# Editing a nanobody against Arabidopsis MIRO3

The surface this nanobody covered on mitochondrial Rho GTPase 3 (MIRO3) from Arabidopsis thaliana consisted of a helix and its neighbouring loops, with charged side chains around a hydrophobic patch. Both the structures and the verdicts on whether edits helped, hurt or preserved binding were computed rather than measured.

Target sequence: RKVVQCFVFGPKNAGKSALLNQFIGRSYDDDSNNNNGSTDEHYAVNMVKEPGVISDTDKTLVLKEVRIKDDGFMLSKEALAACDVAIFIYDSSDEYSWNRAVDMLAEVATIAKDSGYVFPCLMVAAKTDLDPFPVAIQESTRVTQDIGIDAPIPISSKLGDVSNLFRKILTAAEN

Starting nanobody: QLQLQESGPGLVKPSETLSLTCTVSGGSISSGSYYWGWIRQPPGKGLEWIGHIWYSGRTYYNPSLKSRVTISVDTSKNQFSLKLSSVTAADTAVYYCAREGIFNDYFDYRGQGTLVTVSS

Modelled complex:
């Protein structure tokens, strides 16, 4: 009953597809949703155990890359109705990627506020195995403090790093 | 419905500044969901992205042109503009203004284009 819908935003080549692929690699019996259930959405589904919970309760986490159809219109408020958590992934070595992710976060927050939706937003610094762009730490600290969200969660290509992200997503979704 | 129309001189002398304006009708450029941009196509070549601007004034430019490009927005006139300085014959092209969704990086509306020739 505990299904958490996490919307994944970020500019092209920031690591969205890589994250979804890593999450799918934990899929059991390779049949939890058969991939590609929707013609215009990329998503990954897996079971994630809650930290600190002893019981056999698992949560289903859905990572959903919302793709706007070829009609090219803006992200609709109807699309956000199902969002429990939004994450914004950027390439930590690329300042353009960072600035695009900030623009996306600002617009999603505006749409959510105008629609009366409340959900946490997380920034995700991808490709941390590469050198960060100049002033990356200064910029991310300044912007996240100004917005009032946590510092970006780092991830790299290693599987262990992404497990921490999934746990943080579930923790954020609880409130 | 939504329409984008380029305007500006079709002939520019070398070393001068190319200046174009895009007028948007049937929609507002003040939406945060879109970037407003310029692309061009030199004769016999593919499309080249020049840059785009968000309604807030934040700009993004093609690195190969960045030193010569200025894009600006005038929300009160529902217009945005391009200035490309120090032009040469290599800047001869059909110039298009276009709308690009910020979430999916492709153009969904484009003007009909205007030819700008750089010649003495």
């Amino acid at each position: 009953r505990k299904v958490v819908q996490c919307f994944v935003f970020g500019p092209k080549n920031a690591g969205k597809s890589a994250l979804l692929n890593q999450f799918i690699g934990r899929s059991y019996d390779d049949d939890s949703n058969n991939n590609n259930g929707s013609t215009d959405e990329h998503y990954a589904v897996n079971m994630v155990k809650e930290p600190g919970v002893i019981s056999d309760t698992d949560k289903t986490l859905v990572l959903k890359e919302v793709r706007i159809k070829d009609d090219g219109f803006m992200l609709s408020k109807e699309a956000l109705a199902a969002c429990d958590v939004a994450i914004f992934i950027y390439d930590s070595s690329d300042e353009y990627s960072w600035n695009r992710a900030v623009d996306m976060l600002a617009e999603v927050a505006t749409i959510a506020k105008d629609s009366g939706y409340v959900f946490p937003c997380l920034m995700v610094a991808a490709k941390t195995d590469l050198d960060p762009f100049p002033v990356a730490i200064q910029e991310s600290t300044r912007v996240t403090q100004d917005i009032g969200i946590d510092a970006p969660i780092p991830i790299s290509s290693k599987l262990g790093d992404v497990s921490n992200l999934f746990r943080k997503i579930l923790t954020a979704a609880e409130n | 419905q939504l329409q984008l129309q380029e305007s500006g001189p079709g002939l520019v002398k070398p070393s001068e500044t190319l200046s174009l304006t895009c007028t948007v009708s049937g929609g507002s450029i003040s939406s945060g969901s879109y970037y407003w941009g310029w692309i061009r196509q030199p004769p016999g070549k593919g499309l080249e992205w020049i840059g785009h601007i968000w309604y807030s004034g934040r700009t993004y430019y093609n690195p190969s042109l960045k030193s010569r490009v200025t894009i600006s927005v005038d929300t009160s006139k529902n217009q945005f503009s391009l200035k490309l300085s120090s032009v040469t014959a290599a800047d001869t092209a059909v110039y298009y203004c276009a709308r690009e969704g910020i979430f999916n990086d492709y153009f969904d509306y484009r003007g009909q284009g205007t030819l700008v020739t750089v010649s003495s």

Numbering runs sequentially along each chain and follows no antibody scheme. Target residues are labelled as such, and all others belong to the binder.

At the start, Phe103 in CDR3 nestled among target Phe9, Ile68, Leu75, Met104, Glu107 and Val108, while Tyr35 in CDR1 and Trp54, Arg58 and Tyr60 in CDR2 gathered around target Asp103. A script chose the edits, applying each set to the current lead, the best design up to that point.

## 1. G101T, Y106W and Y109S

Built from the starting design, the G101T, Y106W and Y109S variant was predicted to be probably the weaker binder. All three sites lay in CDR3. Tyr106 had hydrogen-bonded to the backbone of target Lys69 and rested against target Asp70, whereas tryptophan only grazed target Ile68. Thr101 made glancing contacts and Ser109 no lasting ones. The lost tyrosine contacts may have mattered, but no edit was isolated.

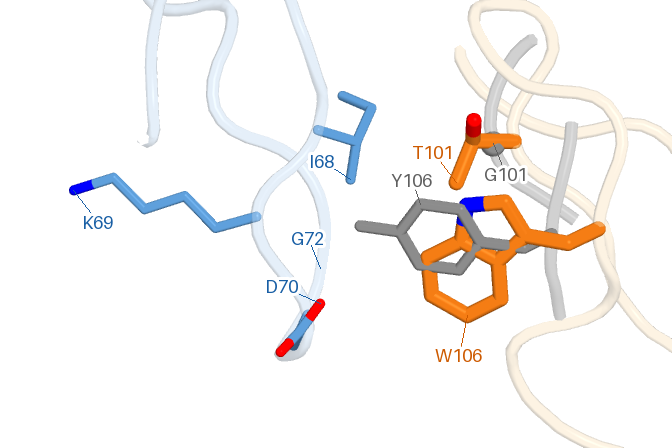
Y106W and G101T near target Ile68, Lys69 and Asp70, with old side chains gray, new ones orange and target residues blue. In every panel, a dashed line is a polar contact in that particular model; a bond that most other predictions lack is treated as absent in the text.

## 2. G101T and N104G

The computed effect of G101T with N104G was unfavorable for binding. Thr101 settled against target Ile68, but glycine gave up Asn104's hydrogen bond to that residue's backbone and bonded through its own backbone to target Arg100. Glycine may also have made CDR3 too flexible.

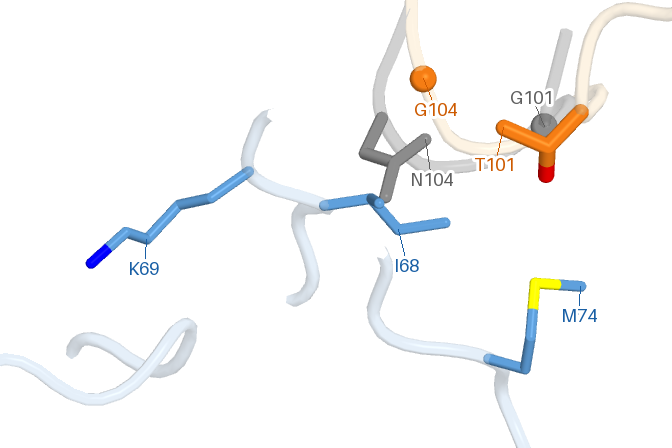
N104G and G101T beside target Ile68, Lys69 and Met74.

## 3. S30T, G32S and N104G

Introduced together, S30T, G32S and N104G greatly impaired predicted binding. In CDR1, Thr30 had no stable partner and Ser32 gained a hydrogen bond to target Glu107. Gly104 again lost the bond to target Ile68. This repetition cast suspicion on glycine, although the contacts did not explain the larger drop.

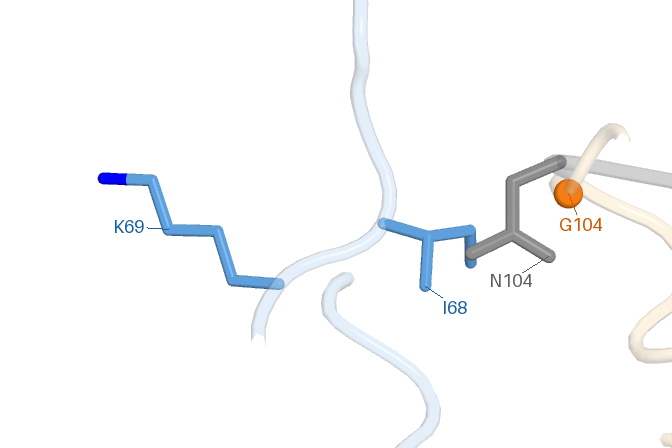
N104G with target Ile68 and Lys69.

## 4. G32R, Y34V and F103I

With G32R, Y34V and F103I, expected affinity fell far below that of the current lead. Tyr34 in CDR1 had leaned on target Met74, and Phe103 had filled the hydrophobic patch, but the variant could not be placed reliably. Trading two aromatic rings for smaller branched side chains plausibly removed important packing, though Arg32 may have contributed too.

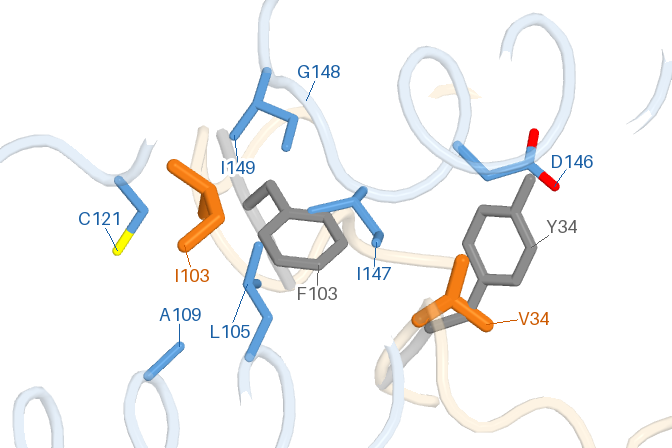
F103I and Y34V, with the old binder laid onto the new pose, near target Leu105, Ala109 and Ile147.

## 5. G37S, S67N, G101T and N104D

G37S, S67N, G101T and N104D left the modelled hold on the target slightly tighter, and this variant became the current lead. Thr101 and Asp104 each lay against target Ile68 and made a backbone hydrogen bond to target Arg100, while His52 picked up target Tyr96. Ser37 in CDR1 and framework Asn67 stayed off the target. Since G101T had also appeared in losing variants, the credit belonged to the combination.

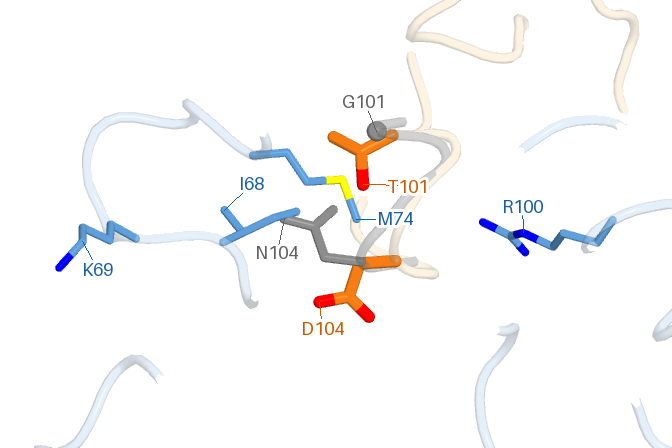
N104D and G101T among target Ile68, Lys69, Met74 and Arg100.

## 6. Y35K

Set against the current lead, Y35K was predicted to bind far more weakly. Tyr35 had pressed against target Arg100 and Asp103 and hydrogen-bonded to the latter. With lysine, no dependable binding arrangement emerged. A positive charge might seem to suit the aspartate, but lysine lacks the ring's flat surface and may have been repelled by the arginine.

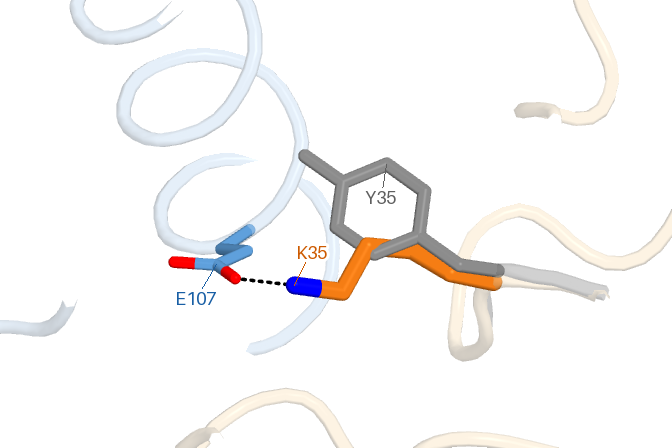
Y35K near target Glu107, with the old binder superimposed on the new pose.

## 7. D104E

The D104E variant was computed to be neither stronger nor weaker than the current lead and was not kept. Glutamate preserved both the packing against target Ile68 and the backbone bond to target Arg100, suggesting that either length of acid fitted here.

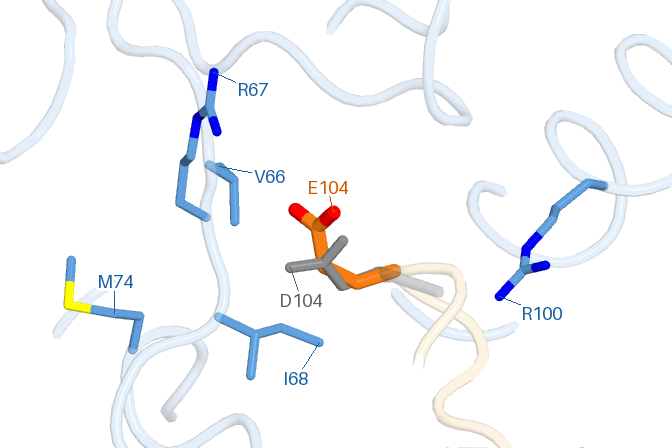
D104E beside target Arg67, Ile68 and Arg100.

## 8. Y55H

For Y55H, the predicted effect on binding was neutral, so Tyr55 stayed. Neither ring at this CDR2 position engaged the target consistently, which probably explains the tolerance. Contacts shifted elsewhere without any net benefit.

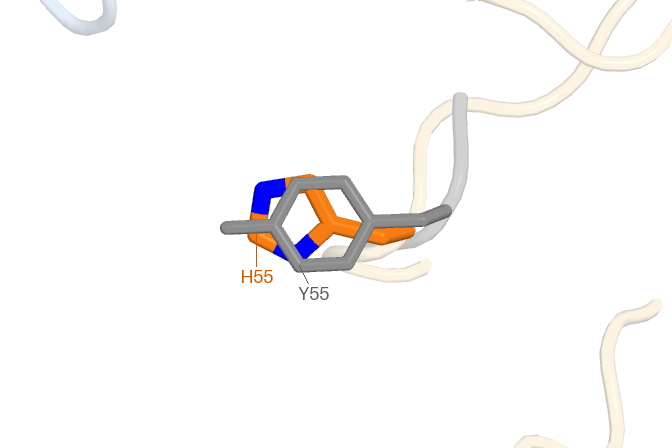
Y55H, with no target residue close enough to be drawn.

## 9. D105E

When introduced into the current lead, D105E improved modelled binding and was carried forward. Asp105 in CDR3 had only brushed target Lys12 and Arg100. Glutamate lay against both, reached target Pro11 and hydrogen-bonded to the backbone of target Lys12. Because the charge was unchanged, the extra methylene's reach was the likely advantage. Elsewhere, Trp54 gained contact with target Ala106, and Ile102 with target Met104.

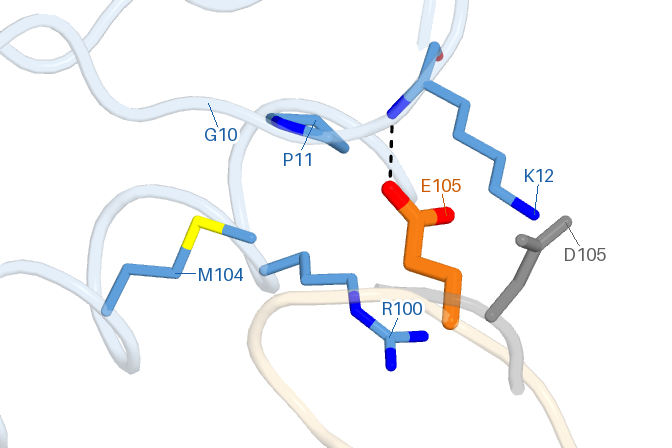
D105E among target Pro11, Lys12 and Arg100.

## 10. S31K, T101R, D104E and Y109S

Next came S31K, T101R, D104E and Y109S, which raised predicted affinity and all entered the current lead. Arg101 kept the backbone bond to target Arg100 and reached target Met74, while Glu105 gained a salt bridge to target Arg100. Glu104 touched the target only lightly, and Lys31 and Ser109 had no persistent contact. The new arginine and salt bridge were plausible contributors, but their shares could not be separated.

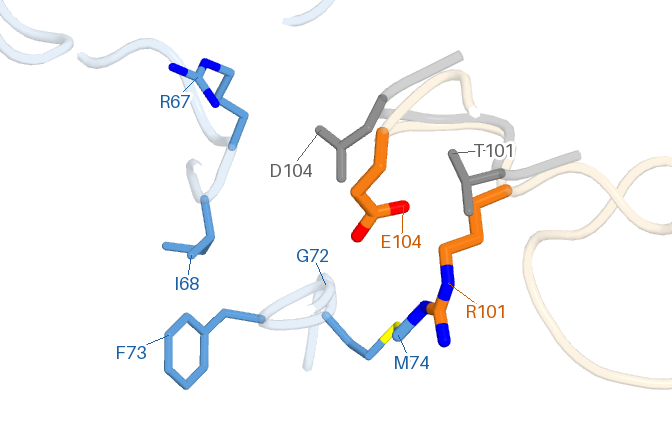
D104E and T101R near target Arg67, Phe73 and Met74.

## 11. K31S, E104Y and Y106A

K31S, E104Y and Y106A left the computed grip far looser. Tyr104 leaned on target Ile68, Ala106 lost tyrosine's faint contact with target Gly72, and position 31 remained free. Glu105 also lost its salt bridge to target Arg100. Changing both of its neighbours may have disturbed the loop, as the direct contact changes seemed too modest for such a loss.

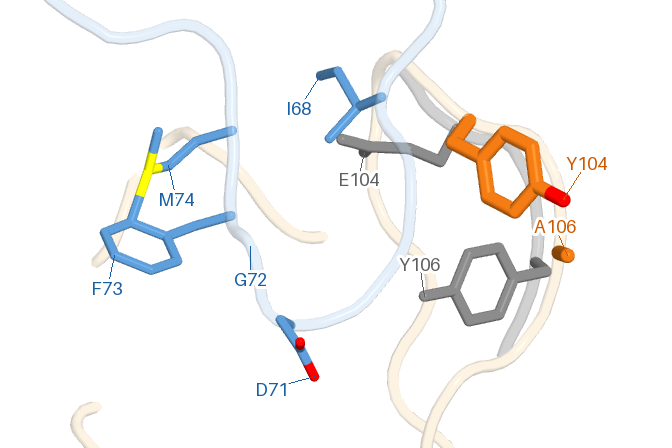
E104Y and Y106A beside target Ile68, Gly72 and Met74.

## 12. I102M

Compared with the current lead, I102M was predicted to bind more tightly and took its place. Methionine retained the backbone hydrogen bond from this CDR3 position to target Arg100 and added packing against target Asp103 and Met104. Neighbouring Phe103 regained target Ile68. The flexible, unbranched chain probably fitted the helix better than isoleucine.

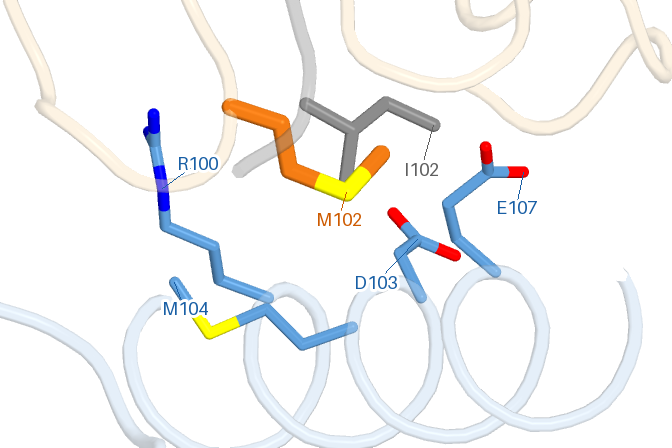
I102M against target Arg100, Asp103 and Met104.

## 13. K31S, Y34F and Y106E

The K31S, Y34F and Y106E variant was modelled as about equal to the current lead and was set aside. Without its hydroxyl, residue 34 lost a hydrogen bond to target Asp70 and rested on target Met74 instead, perhaps an even trade. Positions 31 and 106 had no regular target partners before or after.

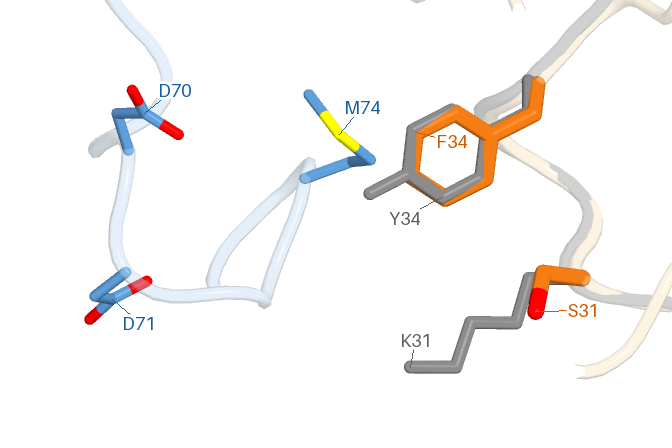
Y34F and K31S near target Asp70, Asp71 and Met74.

## 14. K31S and E104D

The expected effect of K31S with E104D was neutral for binding, and neither was adopted. Either acid at 104 lay against target Ile68, and Ser31 merely skimmed target Met74. Glu105 lost its salt bridge to target Arg100 and a hydrogen bond to target Lys12, so that bridge did not appear indispensable.

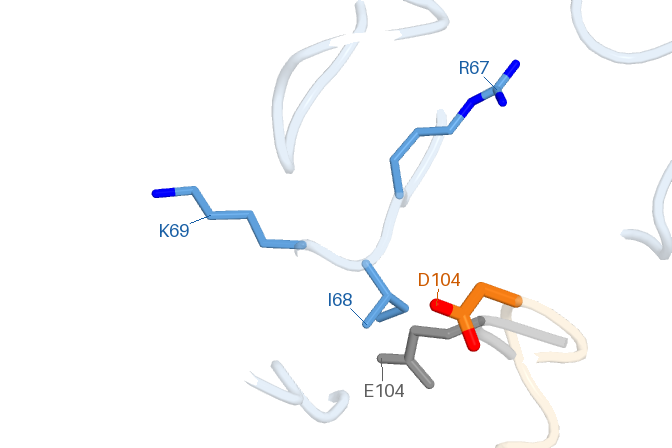
E104D with target Arg67, Ile68 and Lys69.

## 15. M102Y

On its own, M102Y impaired predicted binding. The nanobody adopted a different pose, in which Tyr102 met target Leu105, Ala106 and Ile147, and its backbone bonded to target Lys113 in place of target Arg100. The rigid ring was probably too bulky for the space that methionine and isoleucine had occupied.

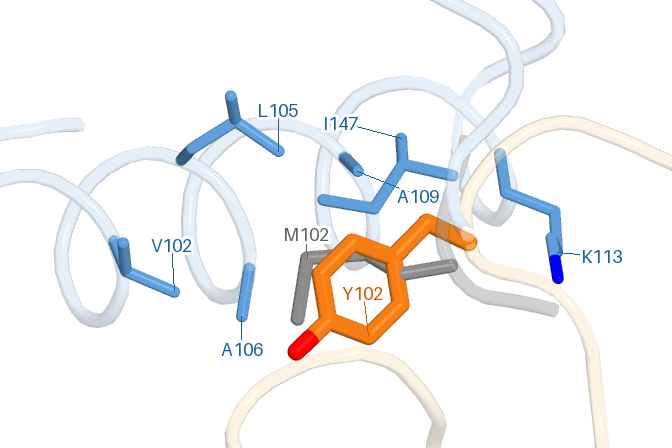
M102Y, with the old binder laid onto the new pose, near target Leu105, Ala106, Lys113 and Ile147.

## 16. K31S, M102I and S109P

With K31S, M102I and S109P, computed affinity dropped sharply. Ile102 kept methionine's partners, and neither Ser31 nor Pro109 engaged the target. However, Trp54 lost target Glu107, Phe103 lost target Ile68, and Glu105 lost its salt bridge. Undoing I102M probably cost something, and proline may have strained the base of CDR3.

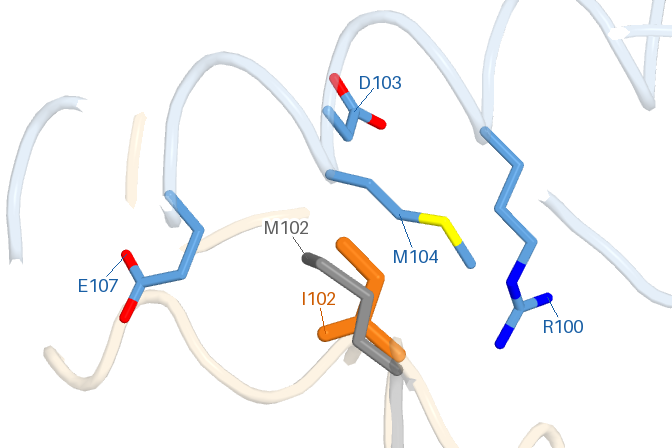
M102I beside target Arg100, Asp103 and Met104.

## What this target wants from a binder

The best design overall was variant 12, predicted to bind far better than the start. Its net edits were S31K, G37S, S67N, G101R, I102M, N104E, D105E and Y109S.

Final nanobody: QLQLQESGPGLVKPSETLSLTCTVSGGSISKGSYYWSWIRQPPGKGLEWIGHIWYSGRTYYNPSLKNRVTISVDTSKNQFSLKLSSVTAADTAVYYCARERMFEEYFDSRGQGTLVTVSS

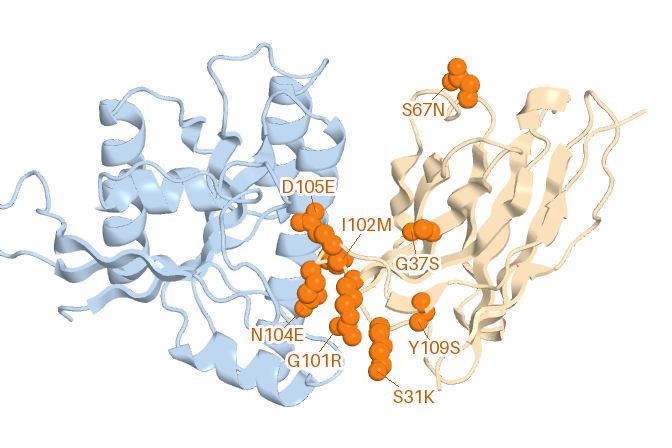
The whole final complex, with the target pale blue, the binder pale orange and side chains that differ from the start as orange spheres.

The predictions favored a CDR3 that combined hydrophobic packing with long charged side chains. Single edits gave the clearest support to flexible Met102 against the target helix and to Glu105, which reached target Pro11, Lys12 and Arg100. Phe103 occupied the hydrophobic patch, though it was never changed alone. Around it, Glu100 formed a salt bridge with target Arg100, Arg101 formed one with target Asp70, and either acid served at 104.

Outside CDR3, the predictions favored keeping Tyr35 against target Arg100 and Asp103. Trp54 and Arg58 also held target Asp103, and Trp49, His52 and Tyr60 surrounded target Tyr96, although these five were never edited. Position 55 tolerated histidine, and position 34 accepted phenylalanine in combination.

The models argued against lysine at 35 and tyrosine at 102. With less certainty, because the edits came in groups, they also disfavored glycine at 104, shrinking the aromatics at 34 and 103, pairing Tyr104 with Ala106, and proline at 109.